The target is the CRAL-TRIO domain of SFH5, a phosphatidylinositol transfer protein from Candida glabrata. The site is a largely hydrophobic surface, rich in aromatic side chains, formed by helices with neighbouring strands and loops.

Target sequence: HNKELEDVGILTWYPEEEPNKRVVTWNLYGKLVKKKELFKDVQKFLRYRIGLMEKGIQLLNFQDEENCYMTQVHDYKTVSVWRMDSDMKSCVKEVINTFQTYYPELLYAKYFVNVPSVFAWAYDIIKTFVDENTRKKFVVLNDGKKLGKYLKQCPGDQFGGSSKSTI

Starting design, a 67-residue helical minibinder: PPSAIDRLVALLRTLPRYFPGDGFYREIRALLRRAERFSRRSRRLGRRAVEEFASRIANELARAFLF

Folding the sequences together gives this model.
């Protein structure tokens, strides 16, 4: 059901946020992992994610260096990353492969929030092996309310920004 | 002094203690086997080649964690 994917694939626009952090896509995995049937149809999942990406692109302006990239937030509240089954992993990998093929270089930053402490610790080690540009683009936060330090206008109650909205 | 790949092998050996009995666990063990095979061959390779392989494995590990 596309309705169930709408709970995790949210697009928001913050025109007064810092450059290239204004068009934000959100992936709320705590809701998504409860709906396992969605991952059995990879093509339907992919078409939904492409649709979300295309809507985000319509908010960009490639002639404006401050508004030519998107930012992604991945929220793992209530989810153990190691409990993702193979169907879910396959869908996510197919989306990543497709986006690398058709939407290269649209990513300004990717924030992983509410990640268990052991994964944050592991990523602190992993990032010592990757280059500086990769480290700048991928930020891991155990406490999701610290996201407001990076996306100042994100929802306050959920993520520590200044907005009163919820997503 | 441990090489980049030896440090990565040490990390991969540690992670399964926190992820028992899951498909994620199998992915970590698959990466560990590749890293161990490379580590045994790496004695004759330059630092850059070893770091490039370790970076490739680390990127795959990061992708397995974070989606």
């Amino acid at each position: 059901h596309n309705k169930e994917l709408e709970d995790v694939g949210i697009l928001t626009w913050y025109p007064e946020e810092e450059p290239n952090k204004r068009v934000v896509t959100w992936n709320l995995y705590g809701k998504l992992v409860k709906k396992k049937e969605l991952f059995k149809d990879v093509q339907k999942f992919l078409r939904y994610r492409i649709g979300l990406m295309e809507k985000g692109i319509q908010l960009l302006n490639f002639q404006d260096e401050e508004n030519c990239y998107m930012t992604q937030v991945h929220d793992y509240k209530t989810v153990s990353v190691w409990r993702m089954d193979s169907d879910m992993k396959s869908c996510v990998k197919e989306v990543i492969n497709t986006f690398q093929t058709y939407y290269p270089e649209l990513l300004y930053a990717k924030y992983f929030v509410n990640v268990p402490s052991v994964f944050a610790w592991a990523y602190d080690i992993i990032k010592t092996f990757v280059d500086e540009n990769t480290r700048k683009k991928f930020v891991v936060l155990n406490d999701g309310k610290k996201l407001g330090k990076y996306l100042k206008q994100c929802p306050g109650d959920q993520f520590g920004g200044s907005s009163k909205s919820t997503i | 002094p441990p090489s980049a790949i030896d440090r990565l092998v040490a990390l991969l050996r540690t992670l399964p203690r926190y992820f028992p009995g899951d498909g994620f666990y199998r992915e970590i063990r698959a990466l560990l086997r590749r890293a161990e095979r490379f580590s045994r061959r790496s004695r004759r390779l330059g630092r850059r080649a070893v770091e490039e392989f370790a970076s490739r494995i680390a990127n795959e590990l990061a992708r397995a964690f974070l989606f």

One helical stretch of the target carries Val118, Phe119, Trp121, Ala122, Tyr123, Ile125, Ile126, Thr128 and Phe129. Strands add Phe112, Phe138 and Val140, and loops add Trp82, Val115 and Val130.

All structures and binding outcomes here are computed predictions, untested by experiment. Each candidate is made from the best design so far, called the template, and is compared with it.

## Candidate 1

Glu27, in binder helix 2, is mutated to Val. The starting design has no reliable placement on the target, so the contacts of Glu27 are unknown. Upon this mutation, the complex is predicted to form slightly more readily, and the candidate becomes the template. Val27 makes no consistent contact with the target, so contacts do not explain the gain.

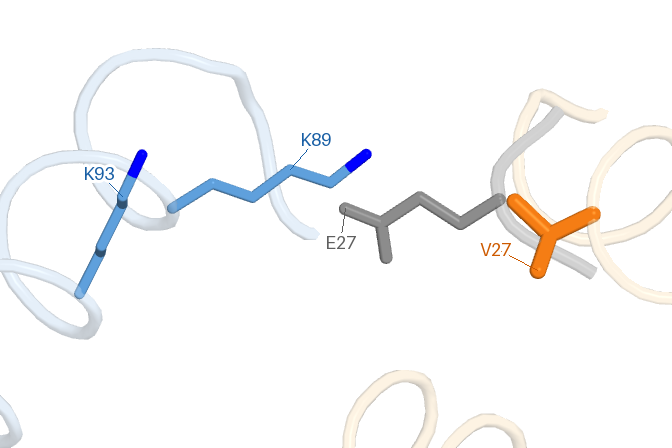
Glu27 to Val with target Lys89 and Lys93, showing the old side chain in gray, the new one in orange and target residues in blue. Each close-up shows one of several predicted models, with close polar atoms joined by dashes; the discussion ignores those that don't recur across predictions.

## Candidate 2

Ala54, which rests against target Phe129 from helix 3, is mutated to Phe. For this variant, predicted affinity declines, and the template stays. The binder can no longer be placed with confidence. A ring probably does not fit where a methyl group meets Phe129.

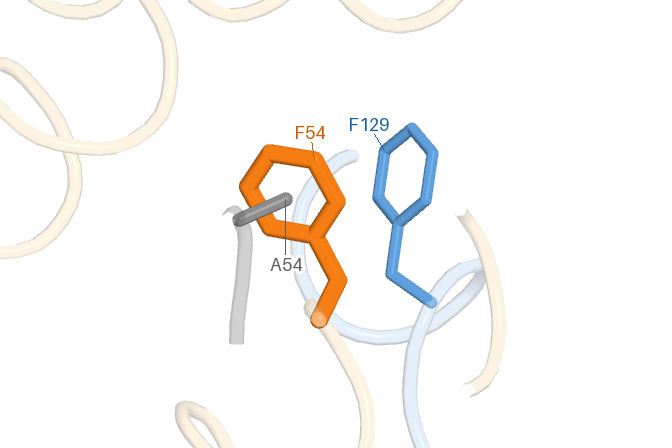
Ala54 to Phe, with target Phe129.

## Candidate 3

The mutations are Pro20 to Arg, Asn59 to Met and Leu66 to Phe. Pro20, in a loop, has no lasting target contact, Asn59 in helix 3 grazes target Val130, and Leu66 in the C-terminal loop touches target Phe112. Due to these mutations, the modelled interaction is greatly reinforced, and all three are carried forward.

Arg20 also stays off the target, while Met59 packs against target Val130 and Thr134. Phe66 settles among target Trp82, Phe112, Val115, Phe119, Tyr123, Phe138 and Val140. Binder Phe67 gains target Ile96, although helix 1 gives up some contacts. Better filling of an aromatic pocket and its nonpolar rim is the likely reason, but this candidate does not separate the mutations.

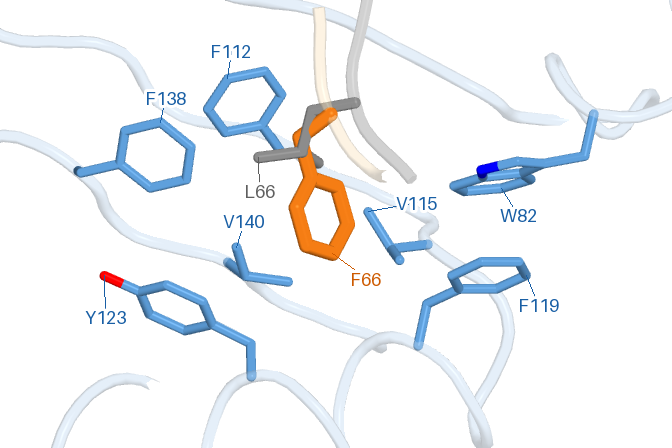
Leu66 to Phe, with target Trp82, Phe112, Phe119, Tyr123 and Phe138.

## Candidate 4

This candidate combines Phe19 to Asp in helix 1 with Met59 to Val and Ala62 to Phe in helix 3. Phe19 contacts target Phe119, Met59 target Val130 and Thr134, and Ala62 target Tyr123. In predicted binding, the advantage goes to the template by a wide margin. No dependable complex emerges. A charge against a nonpolar surface, shorter reach at 59 and crowding at 62 could each contribute.

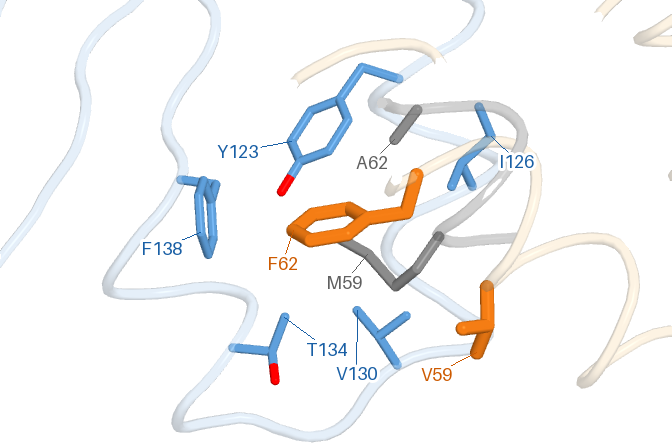
Ala62 to Phe and Met59 to Val, with target Tyr123, Ile126, Val130, Thr134 and Phe138.

## Candidate 5

The mutations are Phe19 to Leu, Met59 to Arg and Phe66 to Tyr. The old residues meet target Phe119, the Val130 and Thr134 patch, and the aromatic pocket, respectively. Edited this way, the binder is expected to bind much less strongly, and the template stays. Its position becomes uncertain, possibly because burying a charge or a hydroxyl group costs favourable interactions with water.

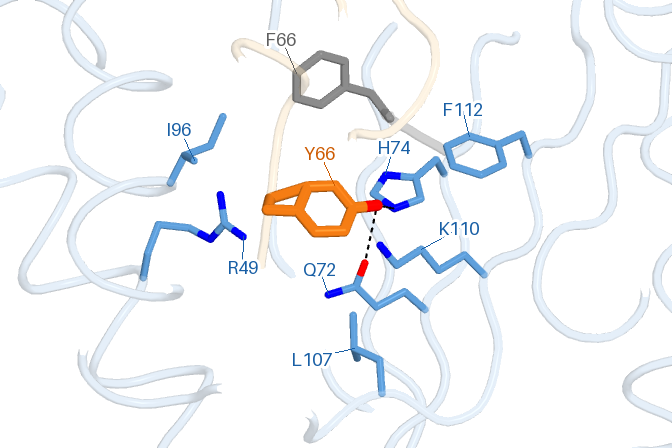
Phe66 to Tyr, with the old binder overlaid on the new pose and target residues including Ile96, Leu107, Lys110 and Phe112.

## Candidate 6

The mutations are Tyr18 to Arg, Asp22 to Ser and Phe67 to Pro. Tyr18 in helix 1 touches target Val118, loop residue Asp22 has no regular partner, and terminal Phe67 touches target Val81, Val92 and Ile96. The likely effect is that modelled binding gets stronger, and this becomes the template.

The binder shifts. Arg18 brushes target Ser117, Ser22 remains free, and Pro67 keeps target Ile96 while its backbone hydrogen bonds to target Lys110. Binder Thr14 hydrogen bonds to target Trp121, Pro16 packs against the same ring, and Leu11 reaches target Phe129, while Phe19 leaves target Phe119. The gain may come from this reseating, with no single mutation isolated.

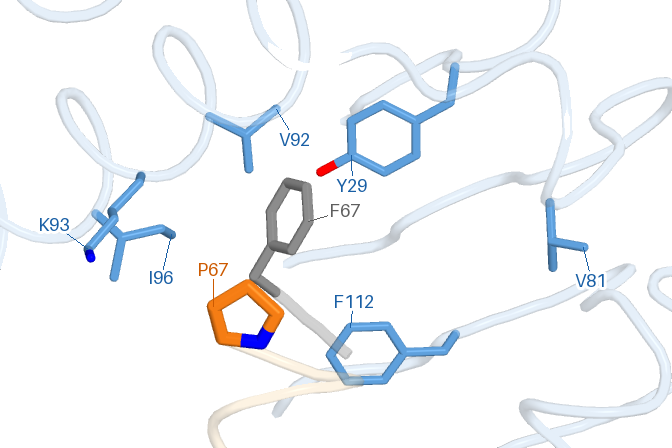
Phe67 to Pro, with target residues including Val81, Val92 and Ile96.

## Candidate 7

The mutations are Ala4 to Pro and Thr14 to Glu in helix 1, and Phe65 to Leu in helix 3. Ala4 grazes target Phe129, Thr14 hydrogen bonds to target Trp121, and Phe65 covers target Val118, Phe119 and Ala122. Upon these changes, the complex is predicted to form about as readily, so the template stays.

In a shifted pose, Pro4, Glu14 and Leu65 pack against target Phe129, Trp121 and Phe119, respectively, and binder Arg7 hydrogen bonds to target Thr128. Gains and losses appear to cancel.

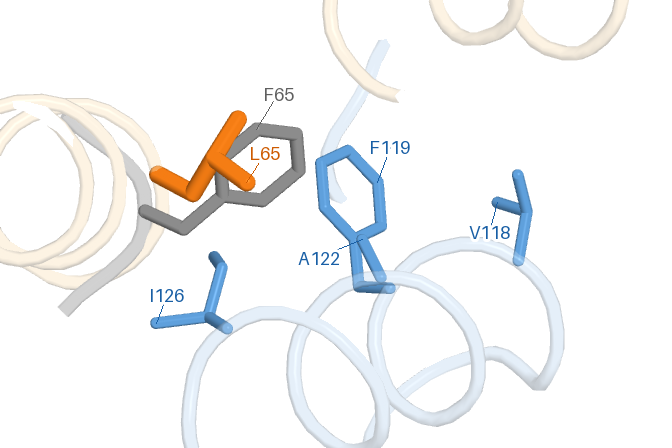
Phe65 to Leu, with target Val118, Phe119, Ala122 and Ile126.

## Candidate 8

Thr14, the hydrogen bond partner of target Trp121, is mutated to Trp. For this variant, computed affinity declines, and it is set aside. Trp14 lies against Trp121 and the binder moves, separating Leu11 from target Phe129 and Pro16 from Trp121. Candidate 7 loses those contacts too without a net cost, so the bulk of the new ring is a more plausible cause.

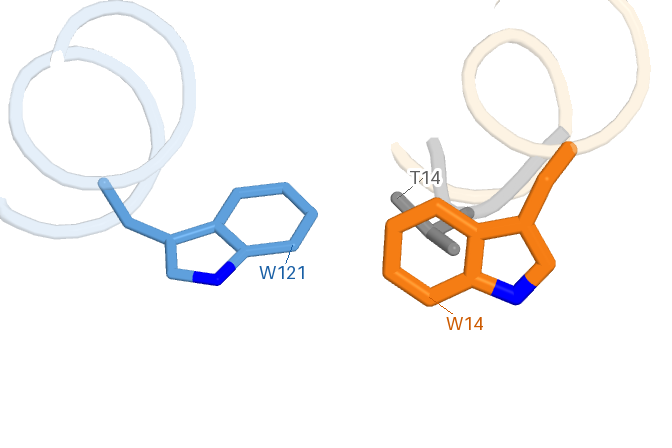
Thr14 to Trp, with target Trp121.

## Candidate 9

Helix 1 receives Leu8 to Ile, Pro16 to Trp and Phe19 to Ile. Leu8 touches target Phe129, Pro16 target Trp121, and Phe19 target Ser117 and Val118. The predicted strength of the interaction is essentially undisturbed, and the template stays.

Ile8 keeps Phe129, Trp16 finds no stable partner, and Ile19 meets target Trp82 and Val118. Positions 8 and 19 seem to accept another hydrophobic side chain, at least in this combination.

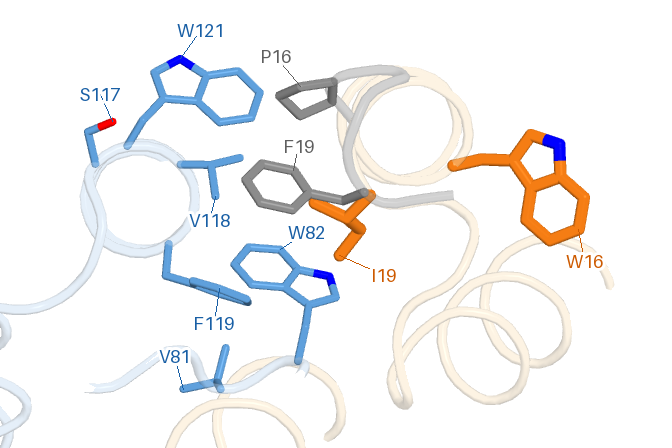
Phe19 to Ile and Pro16 to Trp, with target residues including Trp82, Ser117, Val118 and Trp121.

## Candidate 10

Phe65, lying over target Val118, Phe119 and Ala122, is mutated to Met. Between variant and template, the predicted binding advantage goes to the template. Met65 touches the same residues, but binder Leu61 loses target Ile125, and new contacts elsewhere do not compensate. A flexible, unbranched chain may pack less firmly here than Phe or the Leu of candidate 7.

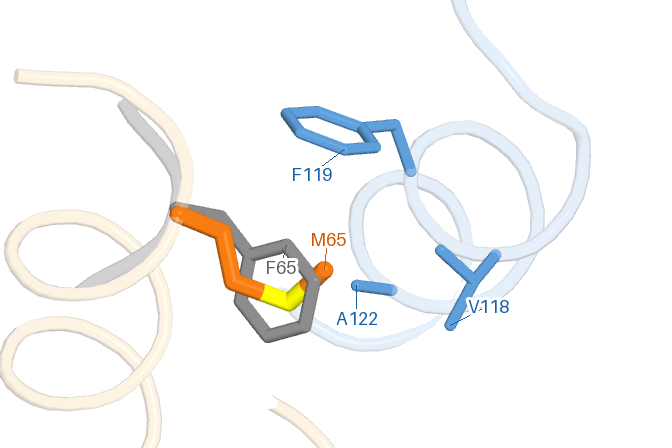
Phe65 to Met, with target Val118, Phe119 and Ala122.

## Candidate 11

The mutations are Leu11 to Ile, Arg18 to Ser and, in helix 3, Leu61 to Phe. Leu11 contacts target Ile125 and Phe129, Arg18 brushes target Ser117, and Leu61 contacts target Ala122, Ile125 and Ile126. With these edits, the binder is predicted to bind less strongly, and none is kept.

Ile11 retains its partners, Ser18 skims target Val118 and Trp121, and Phe61 lacks the Ile125 contact. The pose moves, suggesting that the new shapes fit the target helix less well.

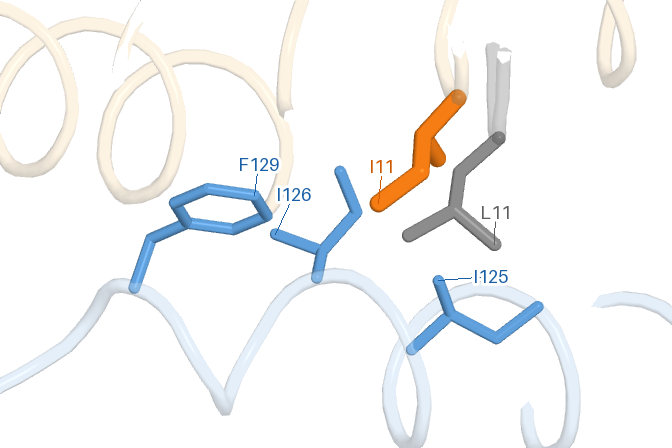
Leu11 to Ile, with target Ile125, Ile126 and Phe129.

## Candidate 12

The mutations are Arg7 to Met, Met59 to Phe and Phe65 to Tyr. Arg7 in helix 1 leans on target Phe129, Met59 on target Val130, and Phe65 on target Val118, Phe119 and Ala122. The expected effect is that binding gets much weaker, and the template stays. The binder has no trustworthy placement, leaving the cause open, though crowding at 59 or a buried hydroxyl at 65 is plausible.

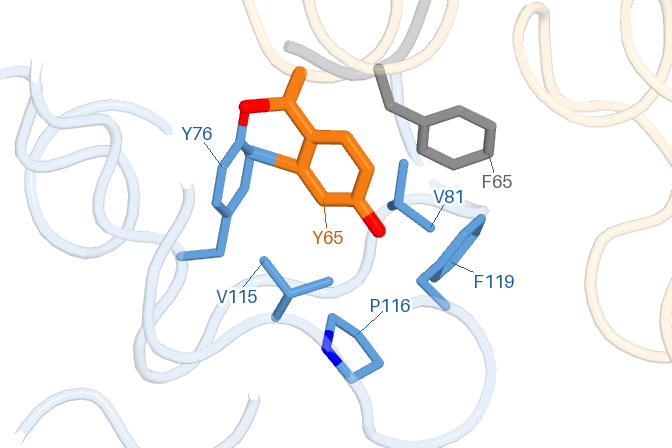
Phe65 to Tyr, with the old binder overlaid on the new pose and target Tyr76, Val81, Val115, Pro116 and Phe119.

## Candidate 13

This candidate combines Thr14 to Ser, Ala54 to Val and Phe65 to Met. The old residues meet target Trp121, Phe129 and the patch around Phe119, respectively. Upon these mutations, the modelled complex forms less readily, and the template stays.

The binder shifts, with Ser14 only grazing target Trp121, Val54 still on Phe129, and Met65 on target Trp82 and Phe119. Met65 is already unfavourable alone, so the effects of the other two are unclear.

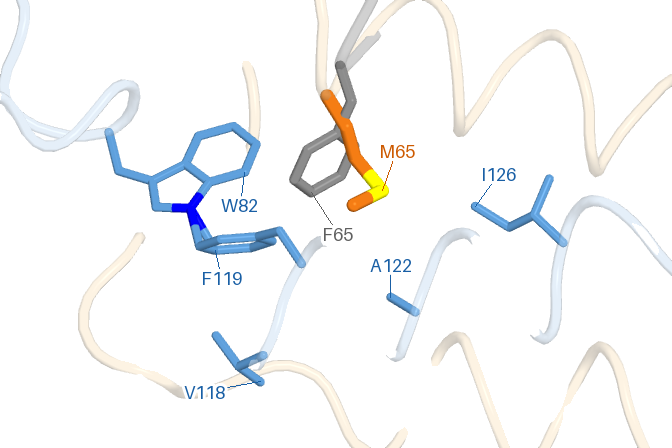
Phe65 to Met, with target Trp82, Val118, Phe119, Ala122 and Ile126.

## Candidate 14

The mutations are Ala4 to Leu, Leu8 to Tyr and Ile28 to Phe. Ala4 lightly touches target Phe129, Leu8 packs against it, and Ile28 in helix 2 meets target Trp121. For this variant, predicted affinity declines sharply, and it is dropped. No convincing arrangement is found. All three side chains grow, which may overcrowd the interface or the binder's own core.

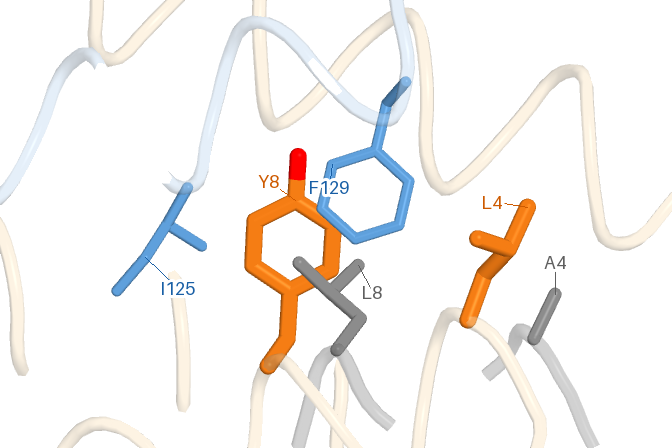
Leu8 to Tyr and Ala4 to Leu, with target Ile125 and Phe129.

## Candidate 15

Ser22, a loop residue without lasting target contact, is mutated to Met. The computed interaction is about as strong as before, and the template stays. Met22 just reaches target Val81 and Val118, while binder Phe19 loses target Ser117. Such glancing contact probably buries too little surface to matter.

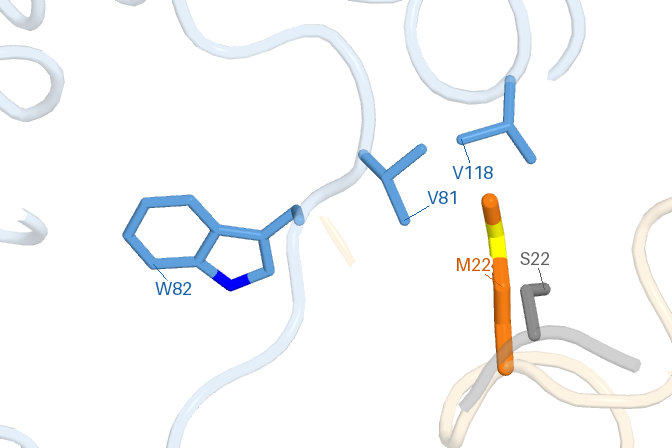
Ser22 to Met, with target Val81, Trp82 and Val118.

## Candidate 16

Phe66 is mutated to Leu. In the template it sits among target Phe112, Phe119, Tyr123, Ile126, Phe138 and Val140. In predicted binding, the template holds a large advantage.

In a shifted pose, Leu66 keeps target Phe112, Tyr123 and Val140 and adds Tyr76 and Val115, but loses Phe119, Ile126 and Phe138. This reversal isolates position 66 and supports its part in the gain of candidate 3. A broad, flat ring probably fills the aromatic pocket better than Leu can.

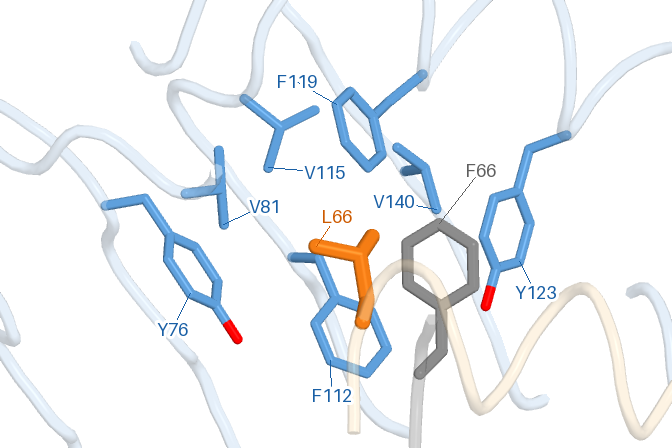
Phe66 to Leu, with target residues including Phe112, Phe119, Tyr123 and Val140.

## Candidate 17

Arg7, which lies against target Phe129, is mutated to Ser. With this edit, the binder is expected to bind far less strongly, so Arg7 stays. The variant cannot be placed reliably. Ser is probably too short to cover the ring, and it lacks the positive charge that can favour an aromatic face.

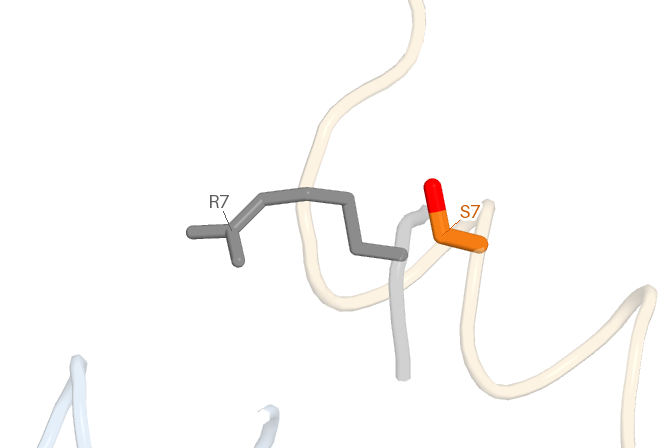
Arg7 to Ser, with the old binder overlaid on the new pose and no target residue close enough to draw.

## Candidate 18

Pro16, which touches target Trp121 from helix 1, is mutated to Ala. The predicted effect is that binding gets stronger, and the mutation is kept.

Ala16 has no persistent target contact. Binder Arg18 gains target Val118, Phe19 trades target Ser117 for Phe119, Thr14 swaps its hydrogen bond to Trp121 for packing, and Leu11 leaves target Phe129. The benefit is probably indirect, since Ala suits a helix better than Pro or the Trp of candidate 9 and may help its neighbours settle.

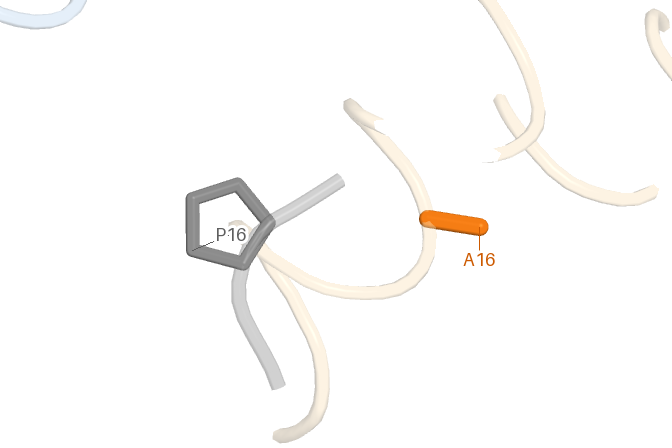
Pro16 to Ala, with the old binder overlaid on the new pose and no target residue close enough to draw.

## The resulting design

Candidate 18 is the overall best, with a confidently modelled interface and far better predicted binding than the start. It carries Pro16 to Ala, Tyr18 to Arg, Pro20 to Arg, Asp22 to Ser, Glu27 to Val, Asn59 to Met, Leu66 to Phe and Phe67 to Pro.

Final sequence: PPSAIDRLVALLRTLARRFRGSGFYRVIRALLRRAERFSRRSRRLGRRAVEEFASRIAMELARAFFP

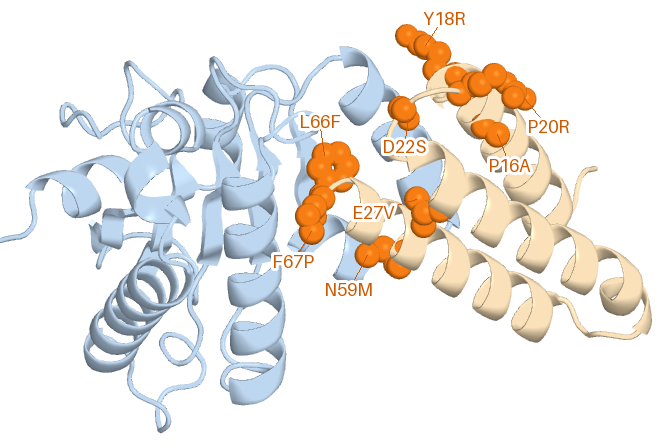
The final complex, with the target in pale blue, the binder in pale orange and side chains that differ from the start as orange spheres.

The predictions favour a binder anchored in two places. Phe66 fills the target's aromatic pocket, while Arg7 covers target Phe129 and hydrogen bonds to Thr128. Single mutations at either position carry a large predicted cost. Binder Leu8, Ala54 and Ala58 also surround Phe129, and Ser55 hydrogen bonds to its backbone.

Between the anchors, the favoured surface is hydrophobic and closely fitted. Leu11 and Leu61 meet target Ile126, Thr14 and Leu15 meet target Trp121, and Phe19, Phe24 and Phe65 gather around target Phe119. Met59 reaches target Val130, Thr134 and Phe138, and small Ala62 sits against target Tyr123, though both positions are tested only in combinations. Away from direct contact, the predictions prefer Ala to Pro at 16.

The predictions argue against large rings at 14 and 54, Met at 65, Leu at 66 and Ser at 7. With less certainty about the individual mutations, they also disfavour adding charges or hydroxyl groups to the hydrophobic face and enlarging several interface residues at once.